Side chains at the interface of a small binder and a cytochrome c domain-containing protein

The starting design is a 64-residue minibinder set against a cytochrome c domain-containing protein.

Target: MQLPAEAVAATVLIEVVRISALPTRRGVPYPGPVVAHWAGSEADAALVLIESLPGSEQHRCGFSPGWSIRAYGDSLDLALFEAAFCFTCHEVRMQGPAVPPALATQFFDPGALSAQTLLSLFRKAAP

Starting design: QEVTVKIFIYEDGKSPRKKLDAKAEETAEKIIVNFEFEGKTVTLTLPPDSKYVAAVSREELLKQ

Folding the sequences together gives this model.
């Protein structure tokens, strides 16, 4: 899976959100409690894991994300990007000032070890 | 060896509310950060590969 390279390099903090609903409008953060904070090397490891997700073919599915990450640099005022993960749809939707349209919707192979590892991290954050 | 660590302090279930820089002592095995927070001296221990960044719960800091 491909993430915005400059935003990845600038990320120092990740908030993990257990999504409770879809946002009311495009660009609005996904609602839900923040269930984990990954900082520094933990943030880097999470981004490496996400980038390691094997891509898959596009398909139709009712996007129903369970978790998102919000990535921050030195400023806490605005996330660099947010990525919402639907493990039912094997689909990721990204939004934020650092996200080019070409990267906004991507599909991943849910059978890959990296996908199973990521889901495990999300479930550990929000048992 | 003295280093600077960036610390994000959050309340449980919420986005970080505070960012601060703290001086810390780095060894091959760990980074030890001592700082004042809300009238208390608090201590954090970080692994040497932490990249000098930590996120910590306000509630946990105040329990020290």
């Amino acid at each position: 899976m491909q993430l915005p390279a400059e935003a990845v390099a600038a990320t120092v903090l990740i908030e993990v959100v257990r999504i409770s609903a879809l946002p009311t409008r495009r660009g609005v953060p996904y609602p839900g409690p923040v269930v984990a904070h990954w900082a520094g090397s933990e943030a880097d490891a999470a981004l490496v894991l996400i980038e390691s997700l094997p891509g898959s073919e596009q398909h139709r599915c009712g996007f129903s994300p369970g978790w998102s990450i919000r990535a921050y640099g030195d400023s806490l005022d605005l996330a660099l990007f947010e990525a919402a993960f639907c493990f039912t749809c094997h689909e990721v939707r990204m939004q934020g000032p650092a996200v080019p349209p070409a990267l906004a919707t991507q599909f991943f192979d849910p059978g890959a070890l990296s996908a199973q590892t990521l889901l495990s991290l999300f479930r550990k954050a929000a048992p | 060896q003295e280093v600077t660590v960036k610390i994000f302090i959050y309340e449980d279930g919420k986005s970080p509310r505070k960012k601060l820089d703290a001086k810390a002592e780095e060894t091959a095995e760990k980074i030890i950060v001592n700082f004042e927070f809300e009238g208390k001296t608090v201590t954090l221990t970080l692994p040497p590969d932490s990249k000098y960044v930590a996120a910590v719960s306000r509630e946990e800091l105040l329990k020290q």

The binder's first strand lays F8 on target V12, L13 and L76, and Y10 on target H37. The following loop, G13 to P16, meets target E15, V34 and H37. On one flank, binder K6 and K19 reach target D74; on the other, binder D49, K51 and V53 lie along target G40, S41 and D44. All structures here, and all judgments of whether a change strengthens or weakens binding, come from computation rather than measurement.

1. We change P to T at position 16, Y to N at 52 and E to P at 59. P16 rests on target L13, E15, H37 and L76, while the other two make no lasting contact. Following these changes, predicted binding is greatly enhanced, and this becomes the working design. T16 stays against target L13 and L76 and hydrogen-bonds to E15 and H37, although binder S15 loses its bond to E15. Threonine offers a hydroxyl and a backbone NH that proline lacks, which may explain the gain, but N52 and P59 could contribute from outside the interface.

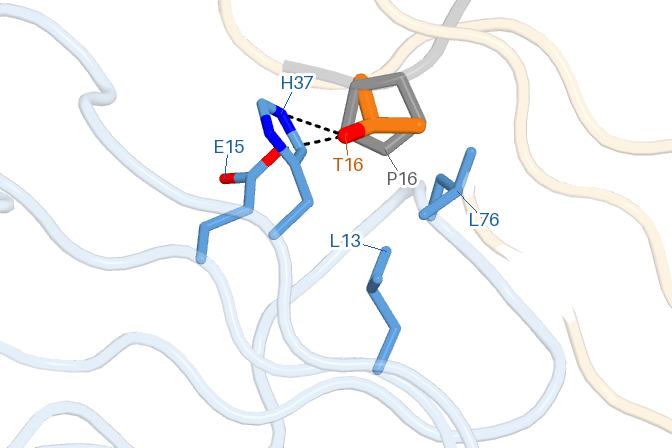
P to T at position 16 beside target L13, E15, H37 and L76, with the old side chain gray, the new one orange and the target's residues blue. Throughout, dashed lines are the polar contacts of just the one model drawn; a bond that most other predictions lack is treated as absent in the text.

2. We change F to M at position 8, K to H at 51 and V to L at 53. F8 covers target V12, L13 and L76, K51 forms a salt bridge with target D44, and V53 sits on target A39 and G40. The combination seems to hurt predicted binding badly. No reliable bound arrangement emerges. Losing both an aromatic ring and a dependable positive charge is a plausible cause.

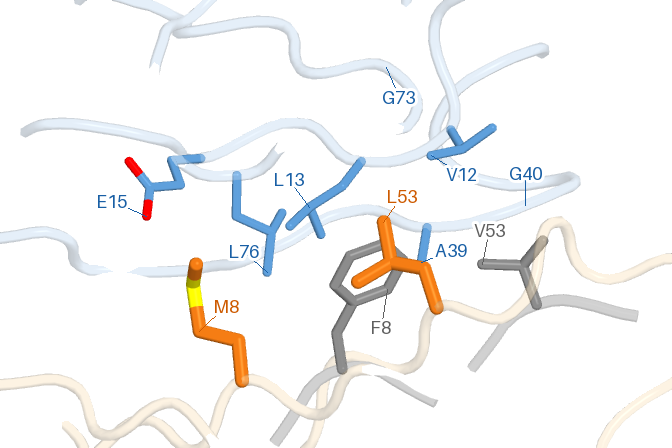
F to M at 8 and V to L at 53, with target V12, L13, A39, G40 and L76.

3. Next come K to Q at position 6 and K to F at 19. K6 pairs with the carboxylate of target D74, and K19 hydrogen-bonds to that residue's backbone. With these installed, the binder is expected to prove far inferior. Its position on the target becomes uncertain, perhaps because no lysine remains to complement the acidic D74.

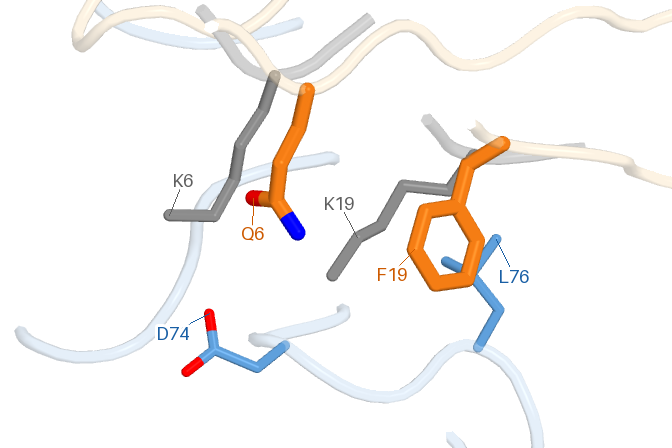
K to Q at 6 and K to F at 19, near target D74 and L76.

4. We change K to P at position 14 and T to P at 16. K14 only grazes target V34 and H37, whereas T16 hydrogen-bonds to target E15 and H37. Following the two substitutions, computed binding is sharply reduced, with no convincing complex. Prolines remove backbone donors and constrain the loop, but the starting design accommodates P16, so that residue alone need not prevent docking.

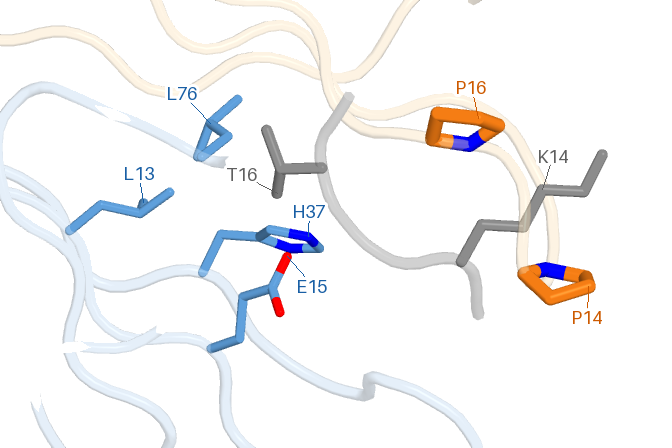
K to P at 14 and T to P at 16, laid onto the earlier design's pose beside target L13, E15, H37 and L76.

5. We change Y to F at position 10, which lies on target H37, and T to A at 16, which contacts target L13, E15, H37 and L76. The pair seems to help predicted binding and gives the new working design. F10 keeps the contact with H37, and A16 keeps the backbone bond to E15 and touches L76. Binder S15 regains its bond to target E15, and binder S50 bonds backbone to backbone with target S41. The threonine hydroxyl is evidently dispensable here, and the smaller residues may let the loop settle better.

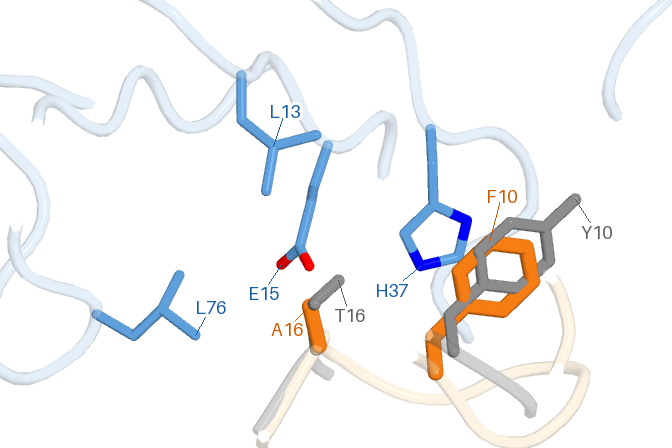
Y to F at 10 and T to A at 16, with target L13, E15, H37 and L76.

6. We change F back to Y at position 10, against target H37, and V to L at 53, against target A39 and G40. With both installed, the binder is predicted to be much poorer. Y10 adds a hydrogen bond to target E15, but L53 exchanges G40 for target V12, and binder S50 loses its bond to target S41. The longer leucine may push this flank out of place, though the tyrosine could share the cost.

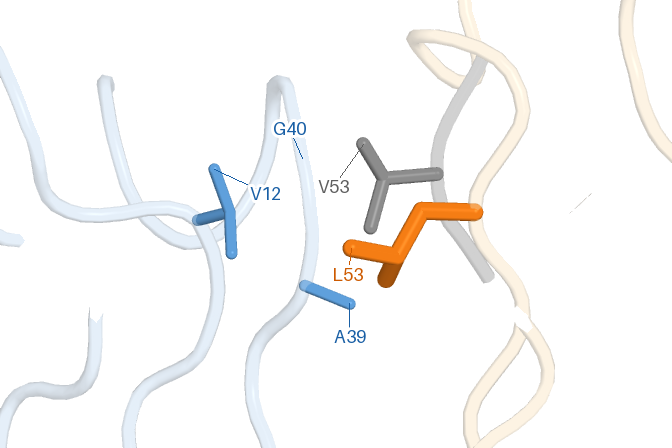
V to L at 53, with target V12, A39 and G40.

7. The changes are G to W at position 13 and K to Y at 51. G13 bonds to target V34 through the two backbones, and K51 lies along target G40 and S41 while pairing with D44. Following these changes, modelled binding falls steeply. The binder has no dependable placement. Tryptophan may crowd a close backbone approach, and tyrosine cannot replace the salt bridge.

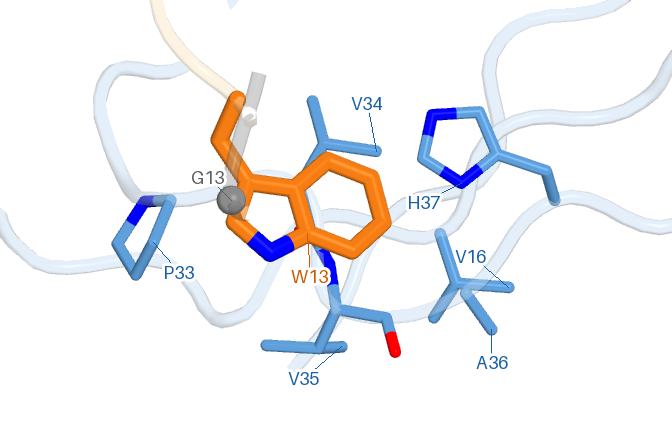
G to W at 13, laid onto the earlier design's pose near target P33, V34 and H37.

8. We change S to Q at position 15 and D to L at 49. S15 hydrogen-bonds to target E15 and R70, and the backbone of D49 bonds to target S41. The pair seems very harmful to predicted binding, leaving no trustworthy complex. Glutamine may be too long for the serine's bonds, while leucine could disturb the other loop.

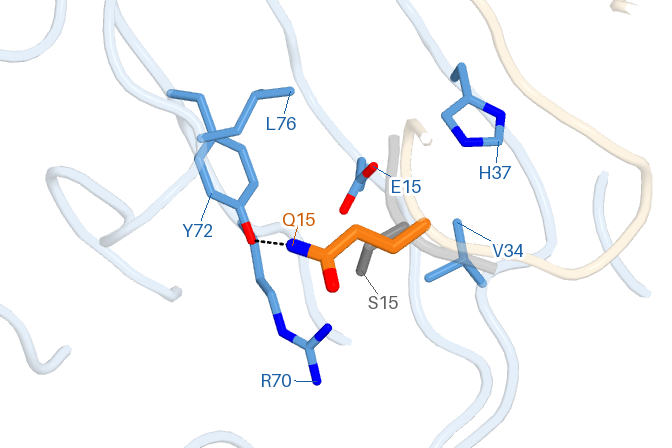
S to Q at 15, among target E15, H37, R70 and Y72.

9. We change K to Q at position 14, whose backbone bonds to target H37, and K to W at 18, which just brushes target L76. With these installed, the binder is expected to be superior, and it becomes the working design. Q14 retains the backbone bond, and W18 also makes only glancing contact. The contacts do not explain the gain.

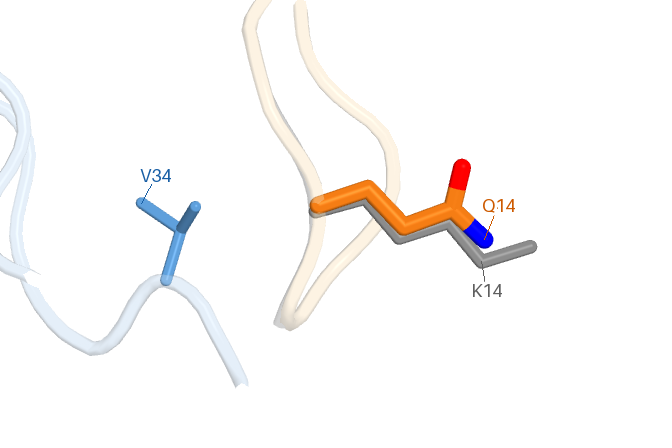
K to Q at 14, near target V34.

10. We change K to D at position 6, the partner of target D74, and A to G at 16, which bonds to target E15 and touches L76. Following these changes, predicted binding is severely reduced. No clear docking arrangement appears. Aspartate would face a like charge, and glycine gives up a methyl group while probably loosening the loop.

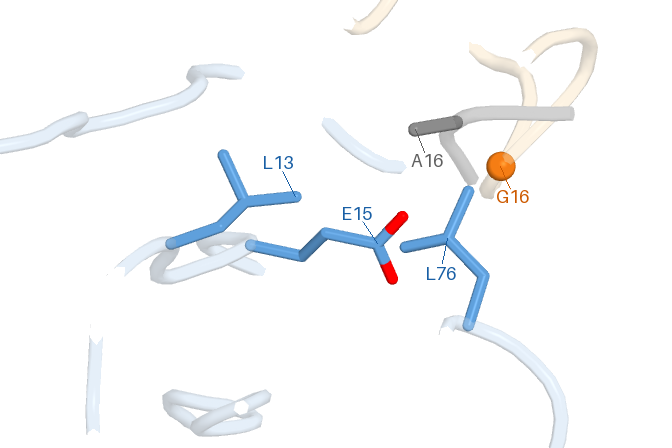
A to G at 16, with target L13, E15 and L76.

11. We change V to T at position 53, over target A39 and G40, and A to M at 54, which scarcely reaches A39. The pair seems to do next to nothing to predicted binding, so the working design stands. T53 makes the same contacts and M54 remains peripheral. Threonine has valine's branched shape, suggesting that shape matters more here than polarity.

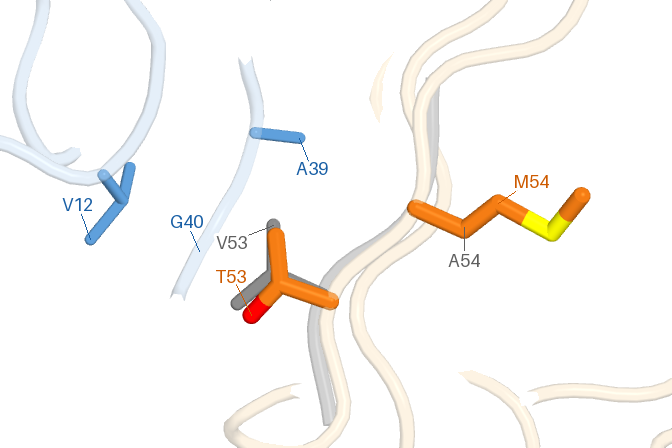
V to T at 53 and A to M at 54, with target V12, A39 and G40.

12. We change K to R at position 51, the partner of target D44, and V to P at 53, on target A39 and G40. With these installed, the binder is predicted to be far weaker. R51 makes no salt bridge and hardly meets target S41, P53 shifts onto target V12 and G40, and binder D49 and S50 lose their bonds to S41. Keeping the charge is not enough in this pairing, possibly because proline distorts the adjoining strand.

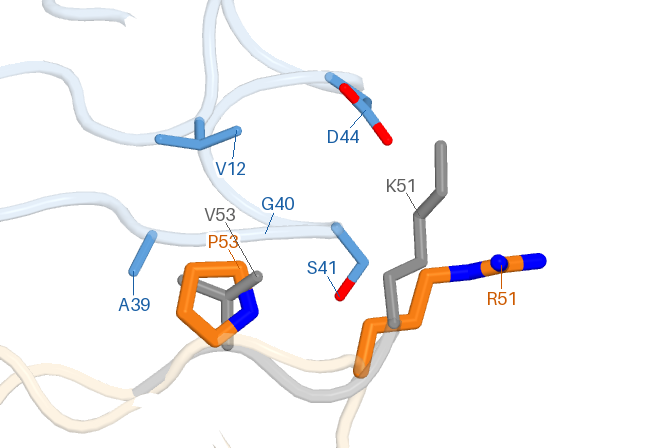
K to R at 51 and V to P at 53, with target V12, A39, G40, S41 and D44.

13. We change F to Y at position 8, F to A at 10 and A to P at 16. F8 covers target V12, L13 and L76, F10 lies on target H37, and A16 bonds to target E15. Following all three, computed binding drops heavily, and no credible pose is found. A hydroxyl at a greasy patch, a missing ring and a lost backbone donor could each contribute.

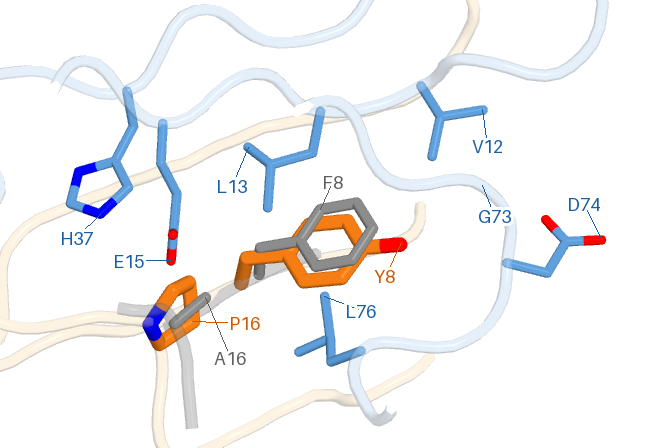
F to Y at 8 and A to P at 16, with target V12, L13, E15, H37 and L76.

14. We change F to Y at position 10, Q to H at 14 and A to D at 16. The first two contact target H37, and A16 meets target E15 and L76. The set seems to hurt predicted binding greatly. Y10 stays on H37, but H14 and D16 lose steady contact, and binder G13 and S15 lose their hydrogen bonds. Binder R17 instead pairs with target E15 and contacts L76. Repulsion between D16 and target E15 may displace the loop.

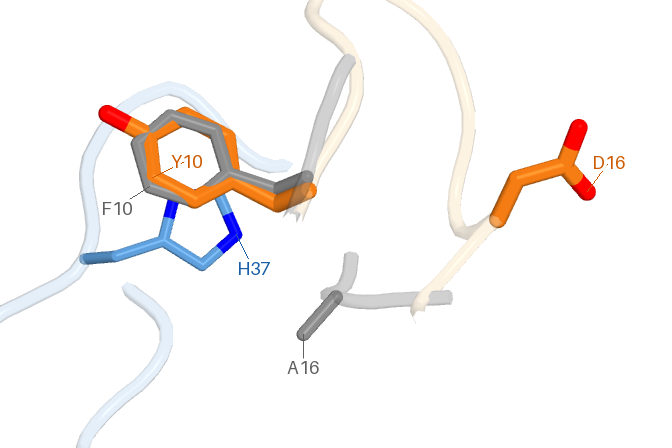
F to Y at 10 and A to D at 16 near target H37, with the old binder laid onto the new pose.

15. We change Q to G at position 14 and A to I at 16, whose backbones bond to target H37 and E15 respectively. With these installed, the binder is expected to be much inferior. G14 keeps its bond, and I16 packs against target L13, H37 and L76, but the bonds from binder positions 13, 15 and 16 disappear. Isoleucine's bulk may prop the loop away, and glycine may make it more mobile.

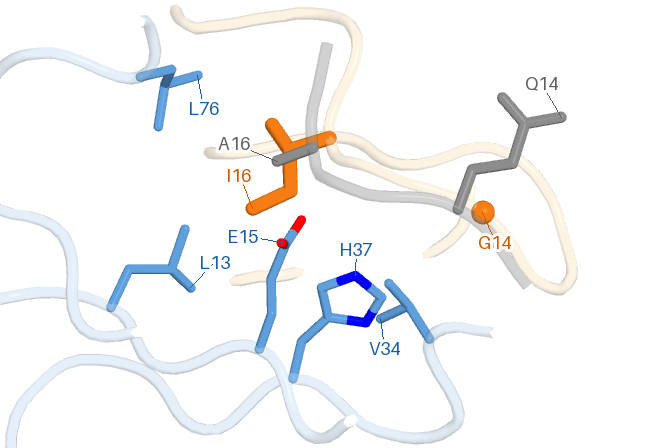
Q to G at 14 and A to I at 16, with target L13, E15, V34, H37 and L76.

16. We change F to Y at position 8, R to A at 17 and A to V at 55. F8 sits on target V12, L13 and L76, R17 skims L76, and A55 skims target L13, H37 and A39. Following these changes, predicted binding is greatly reduced. Y8 retains the ring's contacts, A17 stays marginal and V55 presses on all three neighbors, while binder S50 loses target S41 and binder V53 loses target A39. Extra bulk at 55 may lift that flank, though the changes cannot be separated.

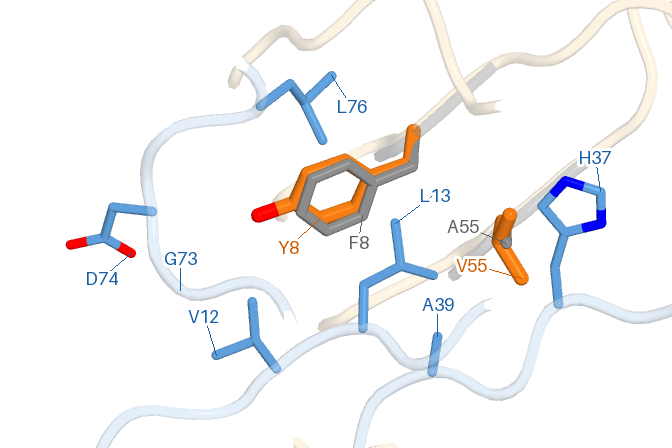
F to Y at 8 and A to V at 55, with target V12, L13, H37, A39 and L76.

17. We change S to L at position 50, whose backbone bonds to target S41, and A to R at 55, lightly touching target L13, H37 and A39. The pair seems to damage predicted binding considerably. R55 contacts H37 and A39 and forms a salt bridge with target E42. However, L50 loses the backbone bond, binder D49 rearranges its bonds to S41, and binder S15 lets go of target R70. The new contacts may come at the expense of the fit in both loops.

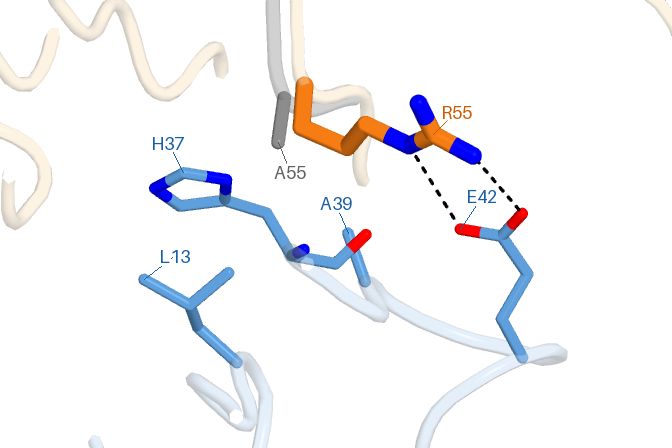
A to R at 55, with target L13, H37, A39 and E42.

The best design overall is design 9, predicted to bind far better than the start and to form a well-defined interface. It carries F10, Q14, A16, W18, N52 and P59.

Best design: QEVTVKIFIFEDGQSARWKLDAKAEETAEKIIVNFEFEGKTVTLTLPPDSKNVAAVSRPELLKQ

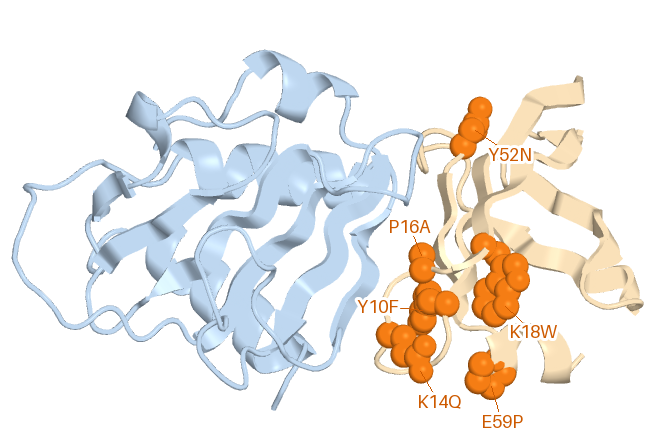
The whole final complex, with the target pale blue, the binder pale orange and the side chains that differ from the start as orange spheres.

What does this target want? Since the changes come in groups, preferences at single positions remain inferences. The predictions favor phenylalanine at binder position 8, over target V12, L13 and L76, and at 10, against target H37. They favor a compact loop, with glycine at 13, serine at 15 and alanine at 16, bonding to target V34, E15 and R70, while the backbone at 14 holds H37. On the flanks they favor lysines at 6 and 19 for target D74 and at 51 for target D44, backbone bonds from 49 and 50 to target S41, and a small branched residue, valine or threonine, at 53.

The predictions discourage removing those lysines, placing acids beside target E15 or D74, adding proline at 14, 16 or 53, and putting bulky side chains at 13, 15, 16, 53 or 55. Added contacts bring no predicted benefit in the designs that sacrifice the loops' existing hydrogen bonds.